# Fitting a nanobody to a DUF7689 domain

A surface that mixes aromatic rings, aliphatic side chains and charges of both signs poses an awkward problem: a binder must cover the greasy parts without stranding polar groups away from water. Here that surface belonged to a DUF7689 domain-containing protein from a Dehalococcoidia bacterium, and the binder was a 125-residue nanobody. All structures and binding effects were model predictions, so experiments might show otherwise.

Target sequence: MPPPPEEELEIVFPGLSGVSWEVASPQDTTYNCVAFAIGEVDRWWWPLALPASGGYWPQDSPRAETLEAFRATLQGRGFMPVEDEALVEGVSKLALFARSARVVHVAVQREDGRWASKLGTQWDIVHPLRALEGEEYGSVAAILARPTR

Starting nanobody: QVQLQESGGGLVQPGGSLRLSCAASGLTSLMDLMGWFRQAPGKEREFVAMIITSNGITDYADSVKGRFTISRDNGKNTVYLQMDSLKPEDTAVYYCAAGRTFSLSLGLPDRYASWGQGTQVTVSS

Computed backbone of the complex, before any changes:
Amino acid sequence: MPPPPEEELEIVFPGLSGVSWEVASPQDTTYNCVAFAIGEVDRWWWPLALPASGGYWPQDSPRAETLEAFRATLQGRGFMPVEDEALVEGVSKLALFARSARVVHVAVQREDGRWASKLGTQWDIVHPLRALEGEEYGSVAAILARPTR
Amino acid sequence: QVQLQESGGGLVQPGGSLRLSCAASGLTSLMDLMGWFRQAPGKEREFVAMIITSNGITDYADSVKGRFTISRDNGKNTVYLQMDSLKPEDTAVYYCAAGRTFSLSLGLPDRYASWGQGTQVTVSS
């Protein structure tokens, strides 16, 4: 039998082992991490063609996986670079994870200071920010913030 | 343990067709990404096609769009690559790969955790 998904997730993200984290949604294939981070649950956002048939990226935004392209694109949704991930009342934050000089994941800060991430076609999870650093997602490379809507 | 076994390669004339198969065993519930890559002599391994098996989304390298089709067998962990209108430029070892959808840009080899040993396709006049 395959292992339970929670055990497999701790193998993929070793930093989840021994910390408080939880699954916060059903499995859902209709949205990804970028869409989720900006409050959308009905489409996938990504700048490149793969998968082109399921992806959205704003028409006037740079189509690249670089930190610069993501910052420019998320600025269109009001997000600006900030120094750290500290919880600030009235402020919503995103974290960009990068590996091999490419953005690979976006997480969103919750009002309780924990972070939420949509894991591709699977679940939303709630976790400490850096628990997802490692081989799959690389490391946090940028924090962006905007006023809470 | 994840194991991927390609089959269906061979020698074919230009304009011909081949169908590759990839039989997968040991896939975990998080591994719903399957892909085909190819590597020609002296070149880097390149993306050919992918399928997300949980929702049926597919995509293709521009060089094969309209000629190749990726599909899966219902109820089994077998993925196919139907290759039509083959050209000499399609000559390569074709690899099946399995991964997760957690990181996007699913045409990059480092998104795939498991690989088959490859099957040779040769298109020669």
């Amino acid at each position: 039998m395959p292992p339970p998904p929670e055990e497999e997730l701790e193998i993929v993200f070793p930093g989840l082992s021994g910390v408080s984290w939880e699954v916060a949604s059903p499995q859902d294939t209709t949205y990804n991490c970028v869409a989720f981070a900006i409050g959308e649950v009905d489409r996938w956002w990504w700048p490149l063609a793969l998968p082109a048939s399921g992806g959205y990226w704003p028409q006037d935004s740079p189509r690249a996986e670089t930190l610069e392209a993501f910052r420019a694109t998320l600025q269109g949704r009001g997000f600006m670079p900030v120094e750290d991930e500290a919880l600030v009342e009235g402020v919503s934050k995103l974290a960009l994870f990068a590996r091999s000089a490419r953005v690979v994941h976006v997480a969103v800060q919750r009002e309780d200071g924990r972070w939420a991430s949509k894991l591709g076609t699977q679940w939303d999870i709630v976790h400490p920010l850096r628990a997802l650093e490692g081989e799959e997602y690389g490391s946090v490379a940028a924090i962006l913030a905007r006023p809470t809507r | 343990q994840v194991q991927l076994q390609e089959s269906g390669g061979g020698l074919v004339q230009p304009g011909g067709s081949l169908r590759l198969s990839c039989a997968a065993s040991g896939l975990t519930s998080l591994m719903d990404l399957m892909g085909w890559f190819r590597q020609a002599p002296g070149k880097e391994r390149e993306f050919v096609a992918m399928i997300i098996t949980s929702n049926g989304i597919t995509d293709y390298a521009d060089s094969v769009k309209g000629r190749f089709t990726i599909s899966r067998d219902n109820g089994k962990n077998t993925v196919y690559l139907q290759m039509d209108s083959l050209k000499p430029e399609d000559t390569a070892v074709y690899y099946c790969a399995a991964g997760r959808t957690f990181s996007l840009s699913l045409g990059l080899p480092d998104r795939y955790a498991s690989w088959g040993q490859g099957t040779q396709v040769t298109v020669s006049s």

Numbering runs sequentially along each chain and follows no antibody scheme. Target residues are labelled as such, and all others belong to the binder, mostly to its binding loops, CDR1 to CDR3. Each mutant was made from, and compared with, the current lead, initially the starting nanobody.

## CDR2 and the middle of CDR3

For predicted binding to the target, M50W/S54Q was about neutral. In CDR2, Trp50 reached target Trp46 where Met50 had lacked a steady partner, while Gln54, like the serine, only grazed the surface. Asp59 lost its contact with target Leu50, perhaps offsetting the gain. The edits were not kept.

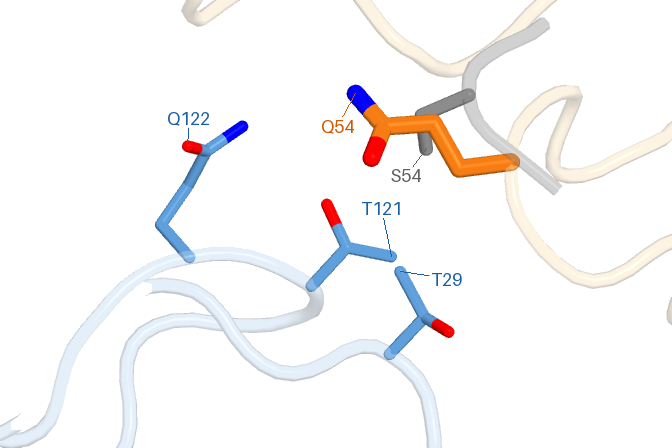
S54Q near target Thr29, Thr121 and Gln122, with the old side chain gray, the new one orange and target residues blue. Only one of the repeated predictions is pictured each time, with dashes for its possible hydrogen bonds; the text follows the consensus of the predictions, so the two can differ.

The S54T/L104I substitutions left predicted affinity roughly unchanged. Leu104 had rested on target Trp46; Ile104 also reached target Cys33, Val34, Phe70, Val103 and His105, and formed a backbone hydrogen bond with target Val104. Thr54 had no steady partner, and Asp110 lost its salt bridge to target Arg99. Richer packing did not guarantee a better mutant, and the current lead stayed.

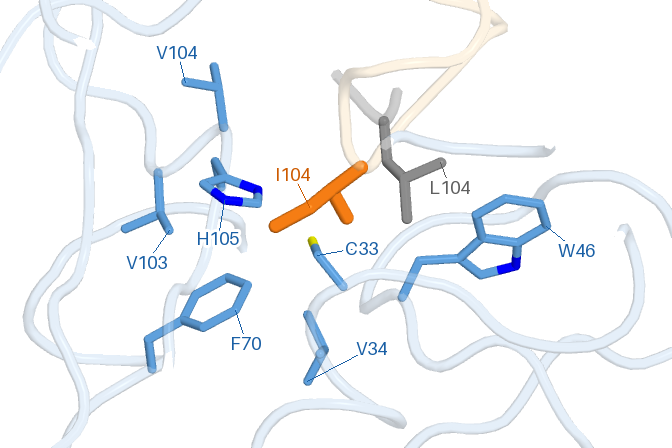
L104I among target Val34, Trp46, Phe70 and Val104.

Swapping in T101I/S103T/D110W gave an about equally good binder in the model, so it was set aside. Ile101 added packing on target Trp44 but gave up threonine's side-chain hydrogen bonding to target Thr121. Thr103 settled against target Trp46 and Val104, and Trp110 replaced the salt bridge to target Arg99 with packing. Exchanging polar bonds for nonpolar contact apparently broke even.

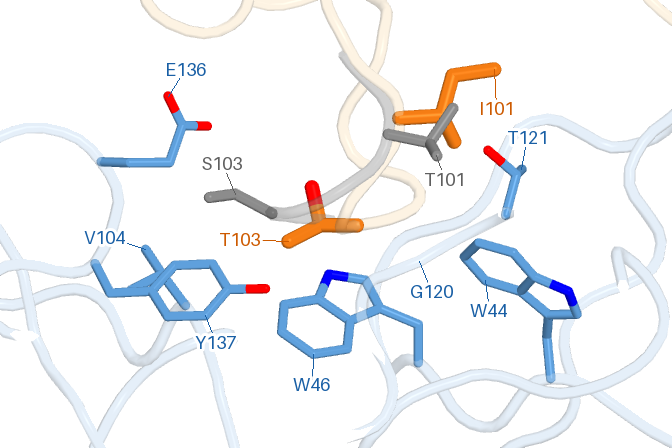
T101I/S103T beside target Trp44, Trp46, Val104 and Thr121.

The D32E/F102Y/S105Q mutant was predicted to bind far more weakly than the current lead. Asp32 and Ser105 had hydrogen-bonded to target Thr121 and Glu65, respectively, and Phe102 had occupied a pocket lined by target Leu9, Val12, Phe13, Leu119 and Tyr137. Burying a hydroxyl there could be costly, but the mutant could not be placed reliably, leaving the cause uncertain.

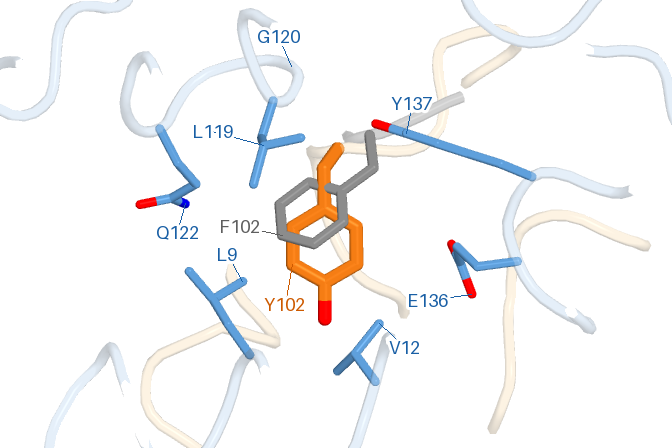
F102Y with target Leu9, Val12, Leu119 and Tyr137.

## The CDR2 edge and the flanks of CDR3

I52R/T58S was expected to weaken the complex. Arg52 reached target Trp44 and Thr121, where isoleucine had made little contact, but Thr101 lost part of its hold on that same threonine. Position 58 also lost its backbone hydrogen bond to target Ser53. The long arginine may have gained its contacts at a neighbour's expense.

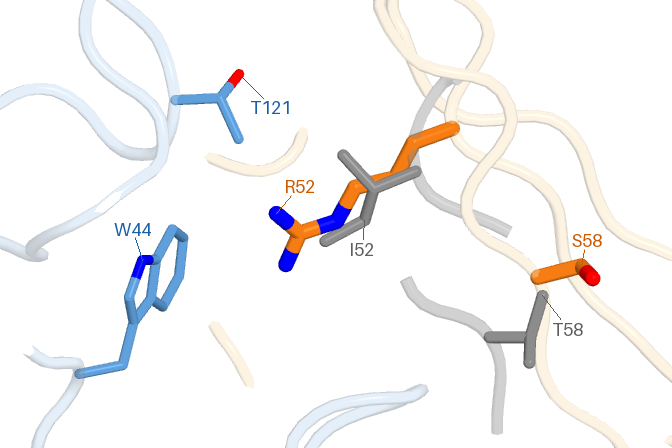
I52R/T58S with target Trp44 and Thr121.

For modelled binding, I57L/D59K was detrimental. Asp59 had lain along target Leu50, Pro51 and Ala52, hydrogen-bonding to the alanine's backbone; Lys59 kept only the leucine contact. Lysine's side chain cannot accept a hydrogen bond as a carboxylate does, which may explain the loss, although Leu57 also gave up isoleucine's faint contacts.

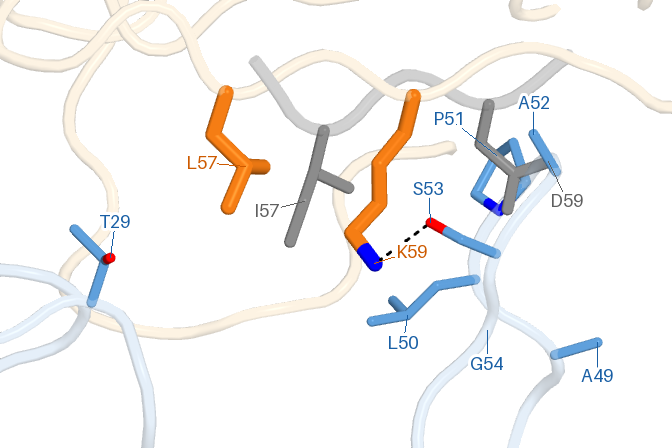
I57L/D59K near target Leu50, Pro51, Ala52 and Ser53.

The F102W/S103T substitutions reduced predicted affinity. Trp102 occupied much the same pocket as phenylalanine, but the backbone hydrogen bond to target Tyr137 gave way to a bond with target Glu136. Thr103 hardly engaged the target. The larger ring plausibly fitted only by displacing the loop's backbone.

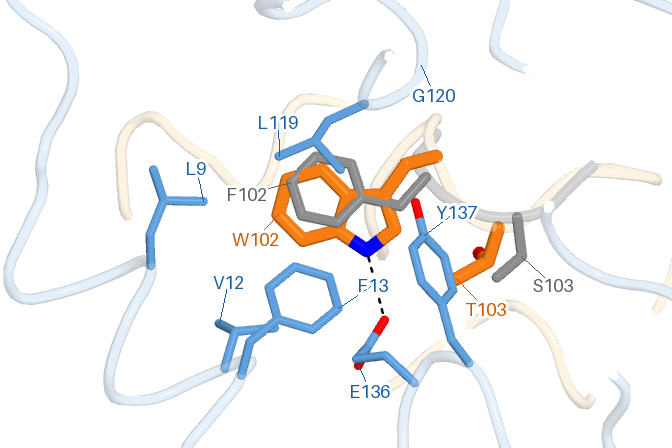
F102W/S103T among target Leu9, Phe13, Glu136 and Tyr137.

Swapping in I57T/R100K/S103Y left a far weaker predicted binder. Arg100 had packed against target Val12 and formed a salt bridge with target Glu136; Lys100 merely brushed the valine. Tyr103 gained a hydrogen bond to target Arg99, and Thr57 stayed peripheral. Keeping the charge at 100 did not keep the salt bridge, though bulk at 103 may also have hurt.

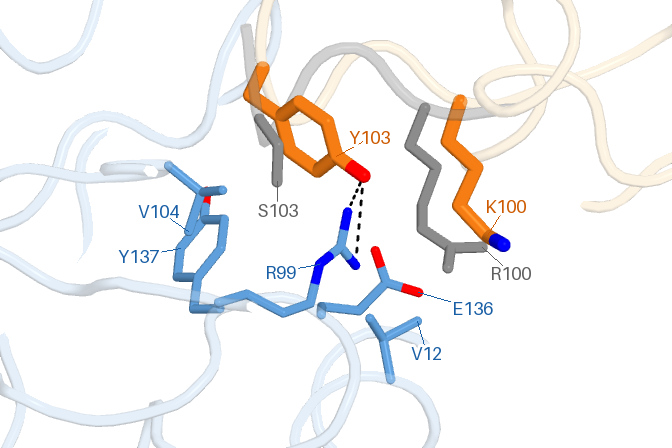
R100K/S103Y with target Val12, Arg99 and Glu136.

The I52L/R111I mutant was computed to bind more weakly than the current lead, still the starting nanobody. Ile111 removed a positive charge near target Arg99 but found no partner, and Leu52 remained as marginal as isoleucine. Asp110 switched its salt bridge from target Arg99 to target Arg102. These contacts did not clearly explain the decline.

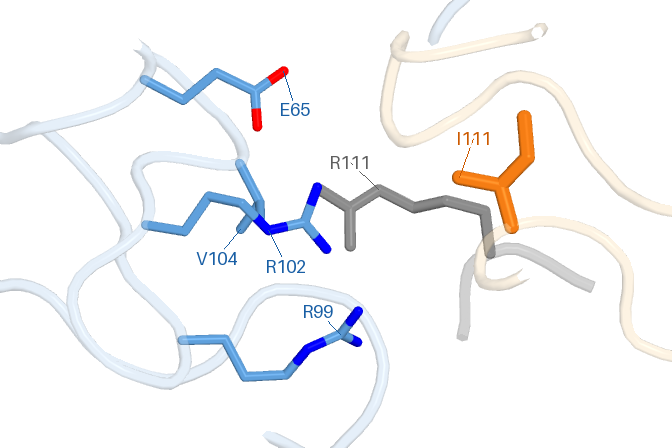
R111I near target Glu65, Arg99 and Arg102.

## CDR1 and the loops facing the target's tryptophans

L30K/L104M was expected to strengthen the complex, and this mutant became the current lead. Met104 kept leucine's contact with target Trp46, added target Trp44 and paired its backbone with that of target Val104. In CDR1, Lys30 touched only target Trp123, whereas leucine had also met target Glu8, Leu9 and Gln122. Thr58 gained a backbone bond to target Leu50, while Arg100 lost its contacts. Flexible methionine may have helped the loops settle, but neither edit was tested alone.

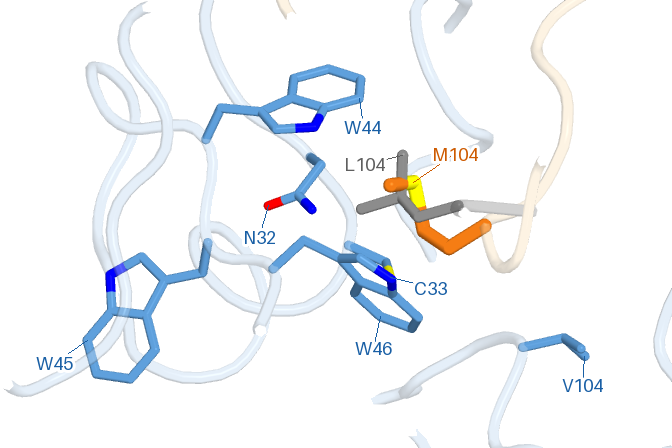
L104M beside target Trp44, Trp46 and Val104.

For predicted binding, S103A/G107R was beneficial, and both edits were carried forward. In the current lead, Ser103 had hydrogen-bonded to target Glu136 and leaned on target Tyr137; alanine kept only the latter contact. Arg107 reached target Leu48 where glycine had offered nothing steady. Arginine's long hydrocarbon stem can cover a nonpolar surface, which may have outweighed the lost bond.

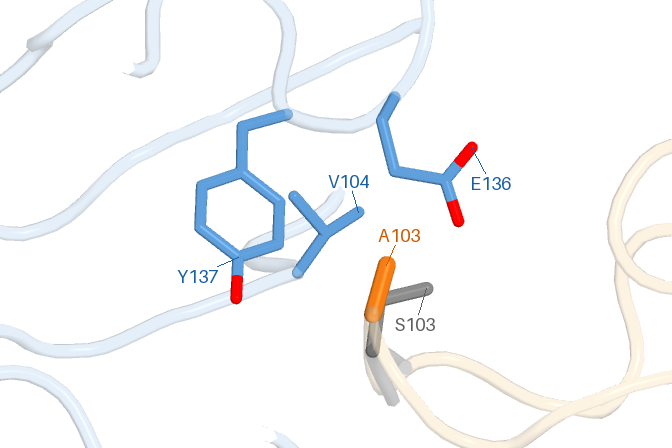
S103A beside target Val104, Glu136 and Tyr137.

The I57T/F102Y/R107Y substitutions sharply reduced predicted affinity, and no trustworthy bound arrangement emerged. Ile57 had lain against target Trp44 and Gly54, Arg107 against target Leu48, and Phe102 against target Leu9 and Val12. Both mutants carrying Tyr102 thus fared very poorly, suggesting that the pocket disfavored a hydroxyl, although each included other edits.

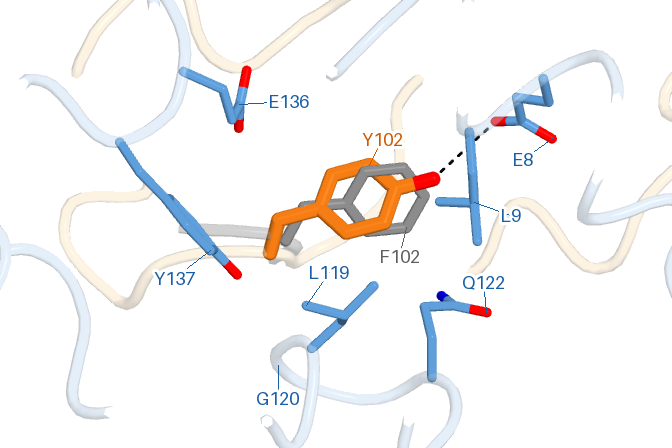
F102Y with target Leu9, Leu119, Gln122 and Tyr137.

Swapping in K30H/I52S produced a much weaker binder in the model, again without a dependable structure. By now Lys30 had formed a salt bridge with target Glu8 while lying along target Gln122 and Trp123, and Ile52 had met target Trp44. Histidine is shorter and mostly uncharged, and serine offers little nonpolar surface, so either edit could have been responsible.

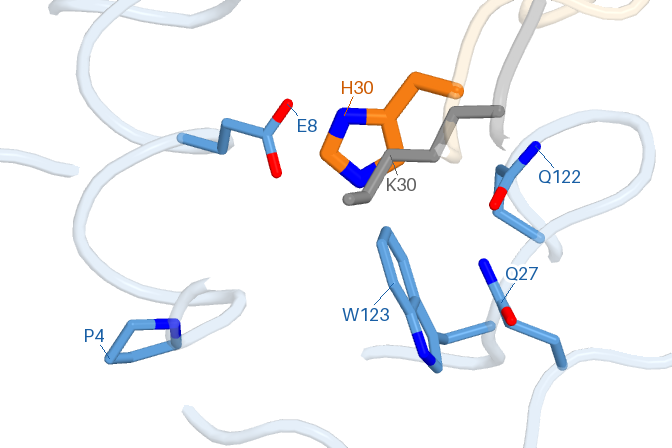
K30H near target Glu8, Gln122 and Trp123.

The I52Y/T58A/M104R mutant was predicted to bind far more weakly than the current lead. Arg104 lay against target Tyr137, abandoning methionine's contacts with target Trp44 and Trp46 and its backbone bond to target Val104. Tyr52 still met target Trp44, but Ala58 lost the backbone bond to target Leu50. A charged side chain was probably ill suited to methionine's greasy niche.

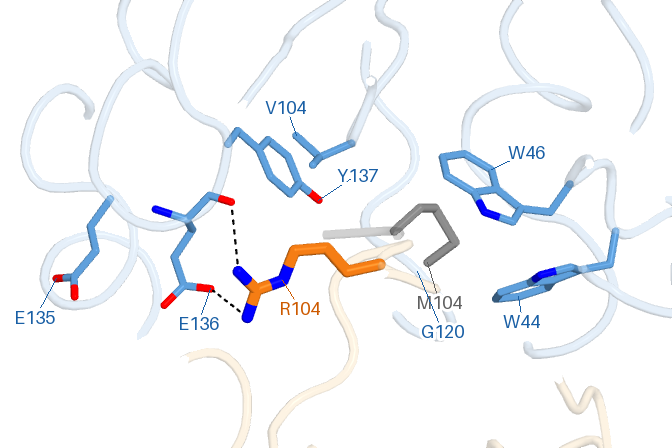
M104R with target Trp44, Trp46, Val104 and Tyr137.

K30I/M104G was expected to weaken the complex. Ile30 preserved lysine's packing but could not form its salt bridge. Gly104 retained the backbone bond to target Val104 but had no side chain for the target's tryptophans, and the nanobody shifted on the surface. Backbone pairing alone seemed insufficient to hold it in place.

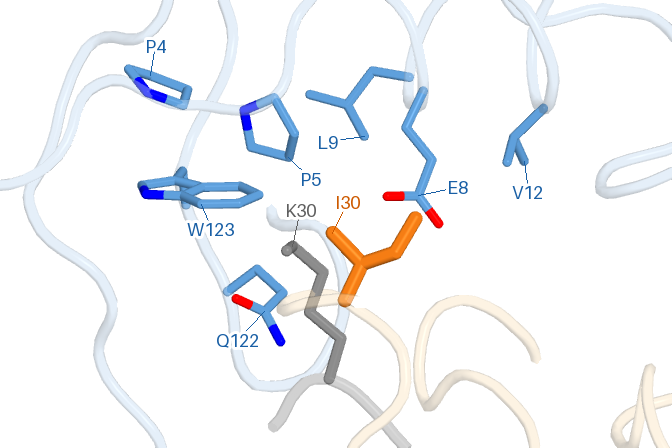
K30I near target Glu8, Gln122 and Trp123.

## Around the target's glutamates

For modelled binding, K30T/S105R was strongly detrimental. Thr30 replaced the salt bridge to target Glu8 with a hydrogen bond. Arg105 turned serine's hydrogen bond with target Glu65 into a salt bridge, but also brought positive charge close to target Arg102. The binder moved, and Asp32, Ile52 and Ser54 lost packing, suggesting that the new ion pair came at too high a price.

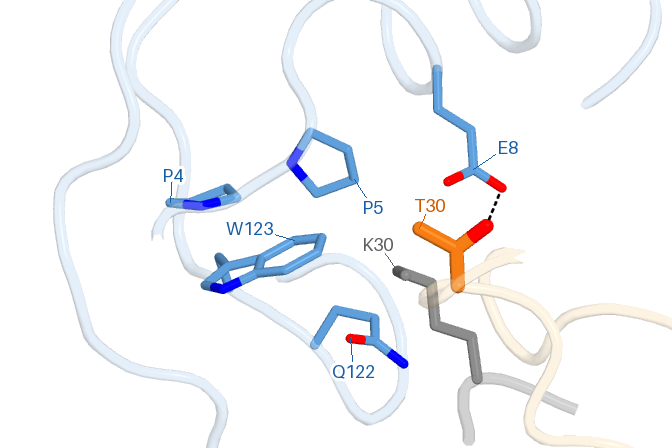
K30T beside target Glu8, Gln122 and Trp123.

The S54A/S105G/L106Y substitutions enhanced predicted affinity and were kept. Tyr106 rested on target Trp46, whereas leucine had only skimmed target Glu65. Gly105 bonded to that glutamate through its backbone, and Ala54 preserved serine's contact with target Thr29. Arg100 also regained target Val12 and Glu136. Glycine's flexibility may have let the neighbouring ring reach the tryptophan, though the edits were not separated.

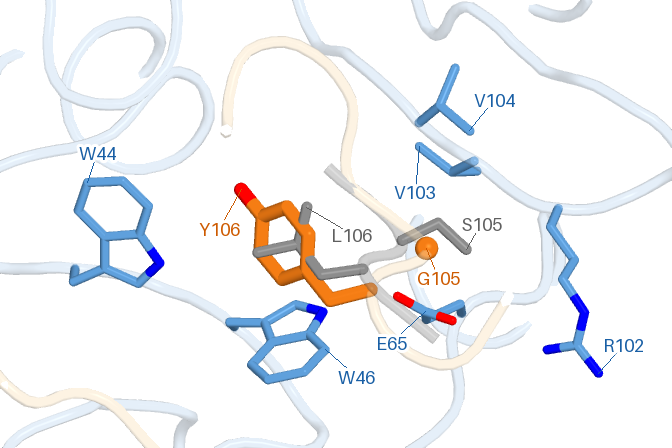
S105G/L106Y near target Trp46, Glu65 and Val104.

Swapping in K30L/N55V/R100K left a weaker predicted binder. Leu30 kept lysine's packing without the salt bridge to target Glu8, and Val55 touched target Thr29 without asparagine's hydrogen bond to its backbone. Lys100 again failed to pair with target Glu136. Every edit removed a polar interaction, so the cost may have been shared.

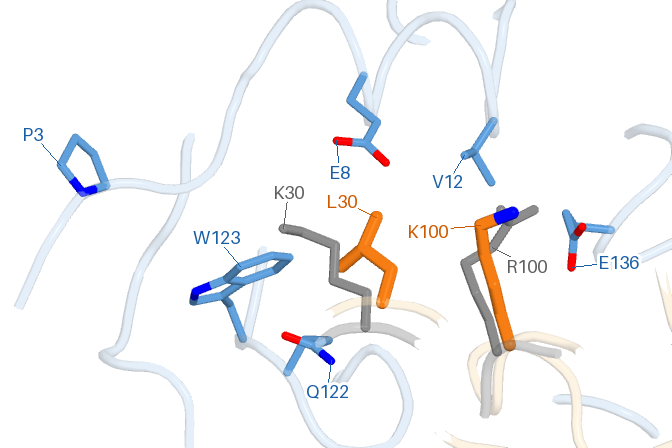
K30L/R100K with target Glu8, Val12, Trp123 and Glu136.

## The whole interface

The best design overall carried L30K/S54A/S103A/L104M/S105G/L106Y/G107R. It was predicted to bind far better than the starting nanobody, and its interface was modelled with confidence.

Final nanobody: QVQLQESGGGLVQPGGSLRLSCAASGLTSKMDLMGWFRQAPGKEREFVAMIITANGITDYADSVKGRFTISRDNGKNTVYLQMDSLKPEDTAVYYCAAGRTFAMGYRLPDRYASWGQGTQVTVSS

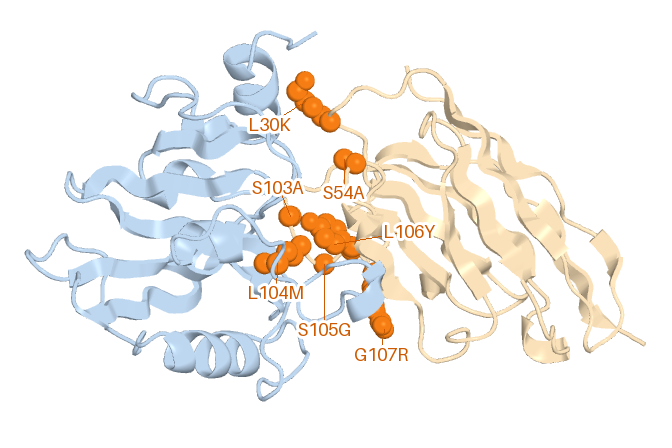
The final complex, with the target pale blue, the binder pale orange and side chains that differ from the start as orange spheres.

The predictions favored an interface built around CDR3: Phe102 in the pocket by target Leu9, Val12 and Tyr137, and Met104 against target Val34, Trp46 and Phe70, its backbone paired with target Val104. Ile52, Ile57 and Tyr106 helped cover the target's tryptophans, and Arg107 lay on target Leu48. Small residues suited positions 103 and 105.

Around that core, the predictions favored polar groups with suitable reach: Lys30 for target Glu8, Arg100 for target Glu136, and Asp32 and Thr101 for target Thr121. Because edits always came in groups, each preference remained an inference. The changes to avoid, on this evidence, were tyrosine or tryptophan at 102, arginine or glycine at 104, large side chains at 103 or 105, lysine at 59 or 100, and loss of the positive charge at 30.